The binder covered a patch made mostly of two loops on a fungal homolog of translationally controlled tumor protein, with helical residues at its edge. This surface offered a mix of nonpolar side chains, charged groups and exposed backbone. All structures and binding effects described here were predicted by computer, and none was measured.

Target sequence: MLLYKDVISGDELISDAYSLKEVDDVVYEVNCDMVQIKPGEVDIGANPSAEENEEVLEDGVETVNNVVYSFRLVPTSYTKKDYQLYLKGYMKKLREYLQVHSPDRVEAFEKGVTAFVKKILANFKDYDFYVGESMNPDGMVVLLNYREDGVTPYMIFFKDGLKEEKL

Starting binder, an 84-residue miniprotein: SIREGTERVLERVEELVEKGALPAGLLVNIVLRAGFYPEDEDQRRFLEIAKAALEKLAEDPEQGPEVKKQAREVIEEIEKAEKQ

Modelled complex:
Amino acid sequence: MLLYKDVISGDELISDAYSLKEVDDVVYEVNCDMVQIKPGEVDIGANPSAEENEEVLEDGVETVNNVVYSFRLVPTSYTKKDYQLYLKGYMKKLREYLQVHSPDRVEAFEKGVTAFVKKILANFKDYDFYVGESMNPDGMVVLLNYREDGVTPYMIFFKDGLKEEKL
Amino acid sequence: SIREGTERVLERVEELVEKGALPAGLLVNIVLRAGFYPEDEDQRRFLEIAKAALEKLAEDPEQGPEVKKQAREVIEEIEKAEKQ
């Protein structure tokens, strides 16, 4: 099993137990499932919508994203200004890492992230934000959005910010 | 302290707060994780810095109402801990 860790924080972010789809030589996308965590009761939400995660229908029953739960990702919030400021610092720190460990990736990383961020900022309200378990402010911010079907959540990881660990 | 990893994050957080570069939701979560132990000199220093930043956040019209509510709640917890 390959475990993917944040090169900056060391946090465990994703693994190959999930299908990683590489997009534009800059990110991995991972489809998620919404699952219920409860003490012995089952509530099958009648609505397959993205909003099931926000409702607690019975005592102790929660609907959670399987990737978020499995890797203990922490939800956070960003204004557009805060995200742009974060990304400036993140690109600088990750460029410094890549200069040492994968210098041939630096140009592609910067170009890919720049193009990707234009898309994020144009649709900023569509994204939710997560950080790794340590909440390291310099670490990768993992993005959540929904596929065009409106019901399939997916998470987005910066490819060059991940380090593989064989288990 | 078993908070060794959290302490390294707190030092970086202090830097980012001083630069105005830390997202509000992350600050709230970091303070809650760190806990409220003002007897520890390093944590007392961090809580003073965090409280000042949370006060600005609570009055920032660009921040959402839920984040501002969380900021006020965390400020109250810091103040309770200062008084024991």

One target loop ran from Val74 to Thr79, and the other included Val131 and the stretch from Glu133 to Asp138. Helical Asp82 and Lys93 lay nearby. The binder faced them with its first two helices and the connecting loop. Each trial mutated the best design so far, called the working design, and was compared with it.

## Trial 1: R12Q/E62L

Arg12, in the binder's first helix, formed a salt bridge with target Asp138 and lay against Pro137, close to the like charge of Lys93. The binder's loop residue Glu62 grazed target Thr79 and Lys81.

The variant ranked far lower and could not be placed on the target with confidence. Neutral glutamine cannot form a salt bridge, which may have outweighed any relief from repulsion, though E62L could also have contributed.

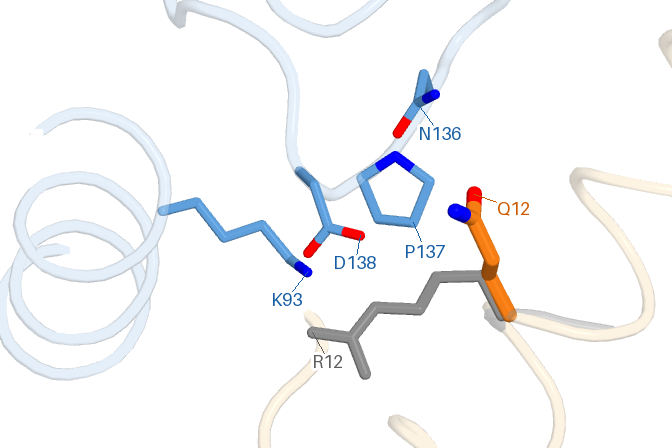
R12Q, laid onto the earlier design's pose, is shown near Lys93, Pro137 and Asp138, with the old side chain gray, the new one orange and target residues blue. The close-ups each come from a single predicted structure, whose polar contacts are dashed; the text goes by what most predictions agree on, which may be fewer bonds.

## Trial 2: L16E/V67A

Leu16, also in the first helix, rested on target Pro137. Val67, in the fourth, only brushed target Ser77.

The predicted effect was strongly negative, and no reliable binding arrangement emerged. A carboxylate is a poor partner for a nonpolar proline ring, especially near acidic Asp138, so L16E seemed the likelier cause.

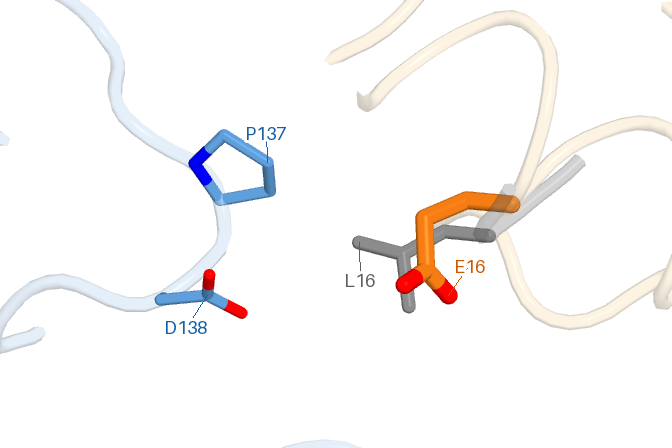
L16E is shown with target Pro137 and Asp138.

## Trial 3: L22M/V28I

Leu22, in the loop after the first helix, leaned on target Pro137. Val28, in the second helix, had no lasting contact with the target.

This pair came out far ahead in the prediction and became the working design. Neither new side chain touched the target consistently, and binder Val13 lost its packing against Pro137. The contacts did not explain the gain, although one or both mutations may have improved the binder's internal packing.

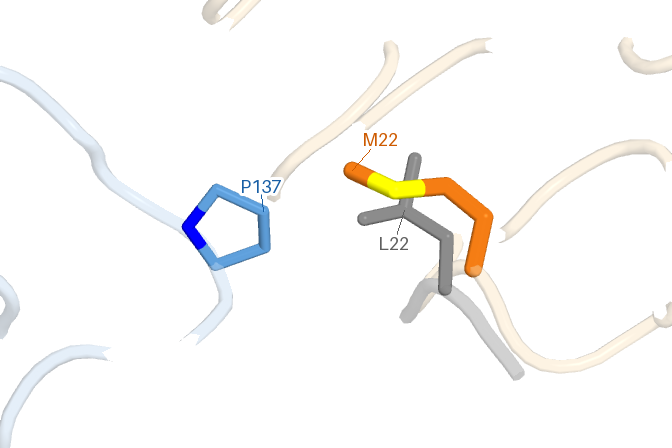
L22M is shown with target Pro137.

## Trial 4: L26F/E62L

Leu26, in the second helix, reached both target loops: its backbone hydrogen-bonded to Thr76, and its side chain lay on Met135 and Pro137. Glu62 skimmed target Thr79 and Lys81.

The design ranked much lower, with its position on the target uncertain. A rigid aromatic ring may have fitted the space between the loops less well than leucine, but the effect could not be separated from that of E62L.

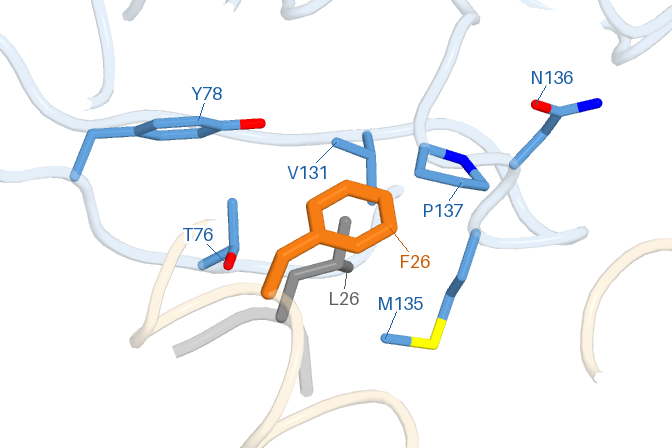
L26F is shown among target Thr76, Tyr78, Val131, Met135 and Pro137.

## Trial 5: V13L/Q63R

Val13, in the first helix, now made only glancing contact with target Pro137. The loop residue Gln63 was similarly marginal to target Thr79 and Asp82.

The variant fell far behind in the prediction, which gave no dependable model of the complex. Such light contacts offered little explanation. A larger residue at position 13 may have disturbed the helix packing, or the new arginine may have been responsible.

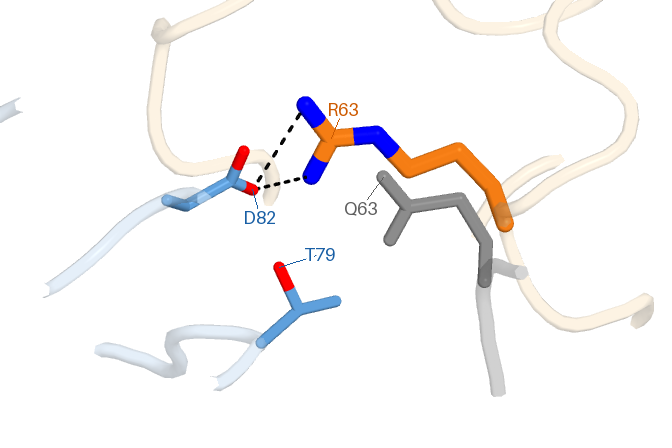
Q63R is shown with target Thr79 and Asp82.

## Trial 6: K19E/A52P

Neither Lys19, in the first helix, nor Ala52, in the third, was in regular contact with the target.

The predicted effect was positive, and both mutations joined L22M/V28I in the working design. The new residues also stayed clear of the target, so contacts gave no reason for the improvement. The charge reversal or proline's constraint on the backbone may have acted indirectly.

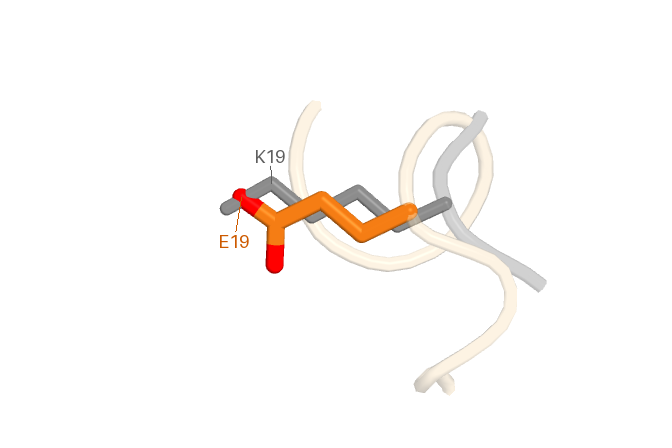
K19E is shown with no target residue close enough to draw.

## Trial 7: E39S/E82L

The binder's Glu39, in a loop, and Glu82, in the fourth helix, both lacked stable target contacts.

The ranking was essentially unchanged, and the pair was not kept. Neither replacement engaged the target, which suggested that these acidic side chains mattered little to the modelled interface.

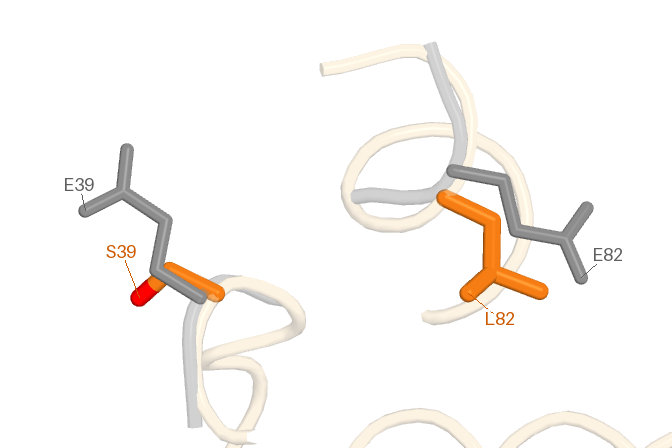
E39S and E82L are shown with no target residue close enough to draw.

## Trial 8: M22W/N29F

Met22 lay just within reach of target Pro137, while Asn29, in the second helix, hydrogen-bonded to target Thr76.

The predicted effect was heavily negative, leaving no trustworthy placement of the binder. Phenylalanine cannot reproduce asparagine's side-chain hydrogen bond, and either large ring could have crowded its surroundings.

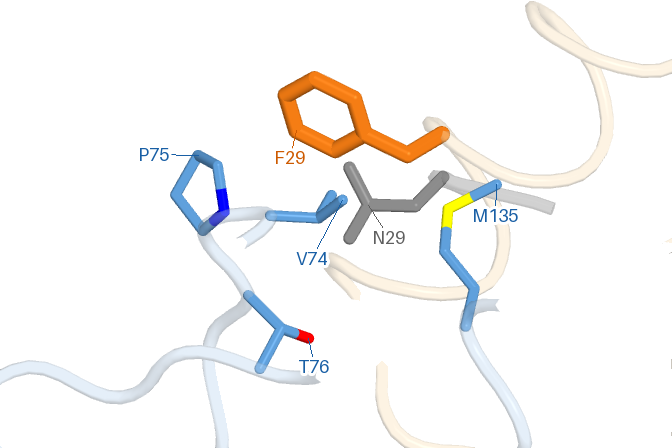
N29F is shown with target Val74, Pro75, Thr76 and Met135.

## Trial 9: V13I/L26I

Val13 grazed target Pro137. Leu26 nestled against target Val131, Met135 and Pro137, with its backbone bonded to Thr76.

The variant ranked far below the working design. Ile13 made no persistent target contact, and Ile26 kept leucine's contacts except that with Met135. Binder Asn29 traded its bond to Thr76 for packing on Val74, binder Ala24 lost a backbone hydrogen bond to Asp82, and Arg12 no longer sat near Lys93. Isoleucine branches closer to the backbone than leucine, so a change of shape at position 26 may have shifted the helix, although V13I was not ruled out.

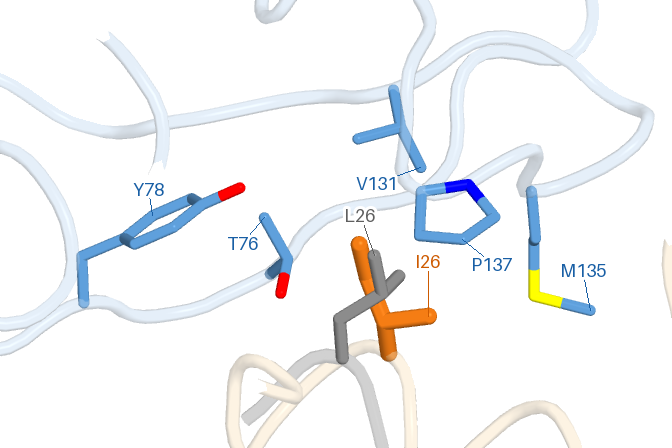
L26I is shown among target Thr76, Tyr78, Val131, Met135 and Pro137.

## Trial 10: R33W/E62N

Arg33, in the second helix, hydrogen-bonded to the backbone of target Glu133 and lay along Met135. Glu62 lightly touched target Thr79.

This design came out behind in the prediction. Asn62 still brushed Thr79 and Trp33 still covered Met135, but the bond to Glu133 disappeared, as did the contact between binder Leu26 and Met135. Tryptophan apparently supplied arginine's packing without its long polar reach.

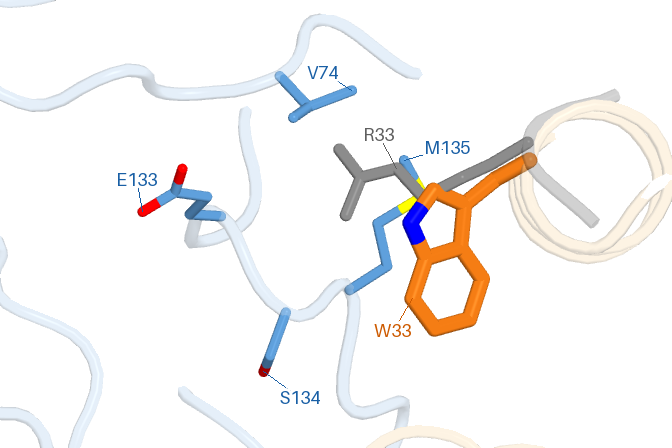
R33W is shown with target Val74, Glu133, Ser134 and Met135.

## Trial 11: I30F/R33Y

Ile30 and Arg33, a helical turn apart, both pressed on target Met135, and Arg33 also bonded to the Glu133 backbone.

The pair ranked much lower. Both rings met Met135, yet the Glu133 bond was lost, along with the hydrogen bonds from binder Ala24 to Asp82 and from Asn29 to Thr76. Aromatic packing seemed a poor exchange for these polar links.

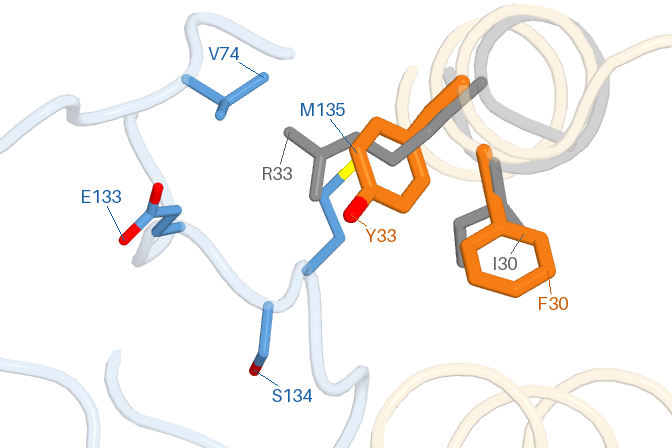
I30F and R33Y are shown with target Val74, Glu133, Ser134 and Met135.

## Trial 12: L26F/R33V

Leu26 joined target Thr76 to the nonpolar patch of Val131, Met135 and Pro137. Arg33 contacted Met135 and the Glu133 backbone.

The predicted effect was sharply negative, and the binder's placement was unresolved. Valine is short and has no side-chain hydrogen-bond donor, while phenylalanine may again have been a poor fit.

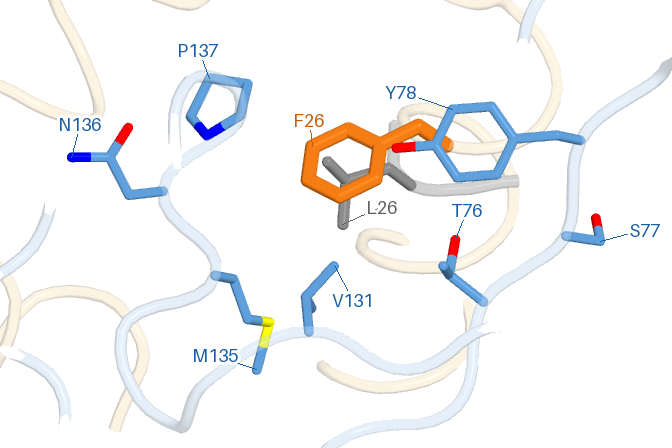
L26F is shown with target Thr76, Tyr78, Val131, Met135 and Pro137.

## Trial 13: G25S/L26F

Gly25, in the second helix, scarcely met target Thr76 and Ser77. Its neighbor Leu26 bonded to Thr76 and sat on Val131, Met135 and Pro137.

The variant finished far behind in the prediction. Yet Ser25 hydrogen-bonded to Thr76 and Ser77, and Phe26 retained leucine's contacts while adding Asn136. These richer contacts did not account for the drop, though the extra bulk may have introduced strain. L26F had now ranked far lower with three different partners, implicating it without isolating it.

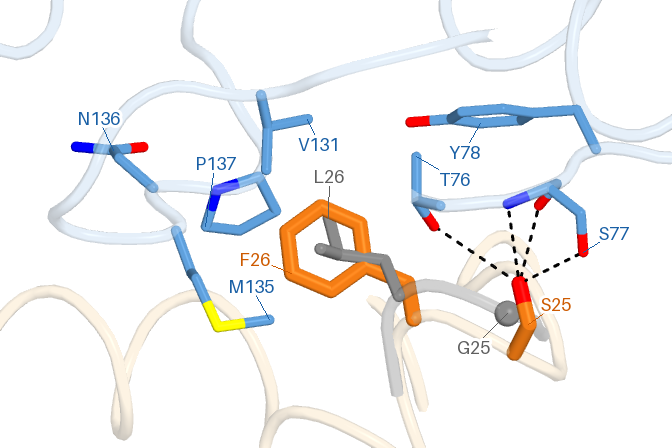
G25S and L26F are shown with target Thr76, Ser77, Met135, Asn136 and Pro137.

## Trial 14: P23N/I30W

Pro23, in the binder's connecting loop, rested against target Tyr78 and Asp82. Ile30 lay on target Met135.

The pair came out about level in the prediction and was set aside. Asn23 stayed on Tyr78 and bonded to the Ser77 backbone, while Trp30 stayed on Met135 and bonded to its backbone. Binder Asn29 also reached Met135, but Arg12 drew away from Pro137 and Lys93, and Ala24 lost its bond to Asp82. Gains and losses may have cancelled, and position 30 evidently had room for a large ring in this combination.

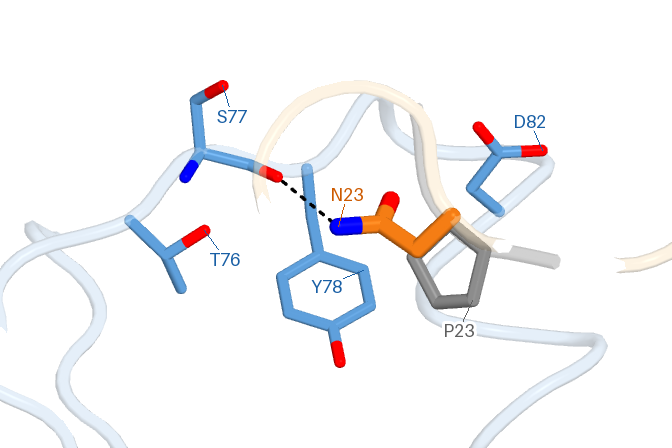
P23N is shown with target Thr76, Ser77, Tyr78 and Asp82.

## Trial 15: A24N/N29M

In the second helix, Ala24 hydrogen-bonded through its backbone to target Asp82, and Asn29 bonded to target Thr76.

The variant ranked lower. Asn24 preserved the backbone bond, whereas Met29 gave up the Thr76 bond and settled on Met135, which binder Leu26 no longer touched. Binder Gly25 gained a backbone bond to Thr76. Methionine may have competed with Leu26 while removing a useful polar contact, though A24N was not tested alone.

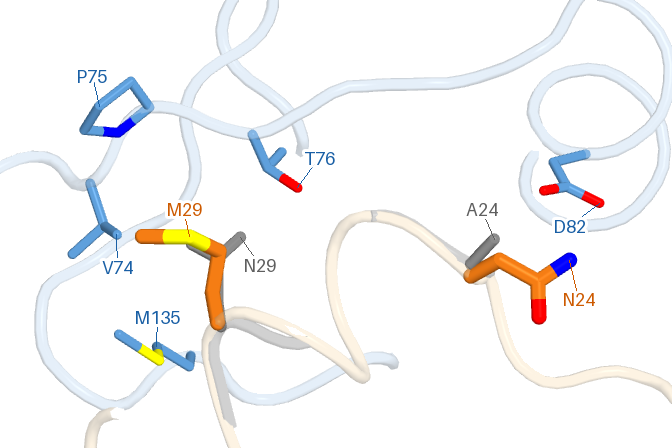
A24N and N29M are shown with target Val74, Pro75, Thr76, Asp82 and Met135.

## The final design and the target's preferences

The best design was that of trial 6, carrying K19E/L22M/V28I/A52P. It ranked far above the start, and its interface was predicted with confidence.

Final sequence: SIREGTERVLERVEELVEEGAMPAGLLINIVLRAGFYPEDEDQRRFLEIAKPALEKLAEDPEQGPEVKKQAREVIEEIEKAEKQ

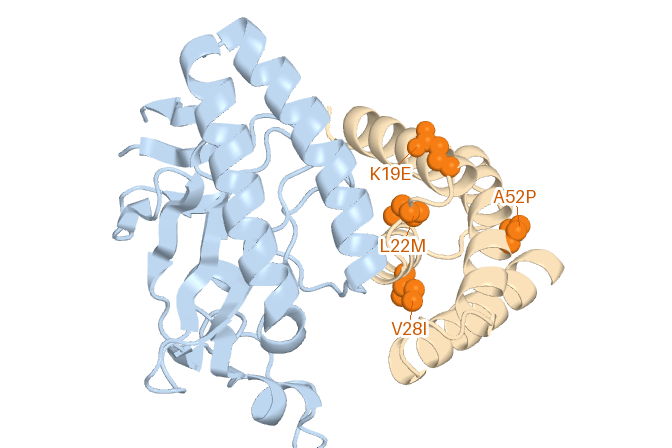
The final complex is shown with the target pale blue, the binder pale orange and the side chains that differ from the start as orange spheres.

The predictions favored nonpolar cover for target Val131, Met135 and Pro137, supplied by binder Leu16, Leu26 and Ile30. Binder Val9 packed against Asn136, and Pro23 against Tyr78 and Asp82. Around these, they favored arginine at position 12 for Asp138, asparagine at 29 for Thr76 and arginine at 33 for the Glu133 backbone, with the binder's backbone at 24 and 26 bonding to Asp82 and Thr76.

Since mutations came in pairs, individual preferences remained inferences. The predictions argued against charge at position 16, larger residues at 13, phenylalanine or isoleucine at 26, and losing the native polar groups at 12, 29 or 33. Positions 23 and 30 tolerated a joint change. Overall, the predictions favored keeping the contact residues and tuning positions with little or no direct hold on the target.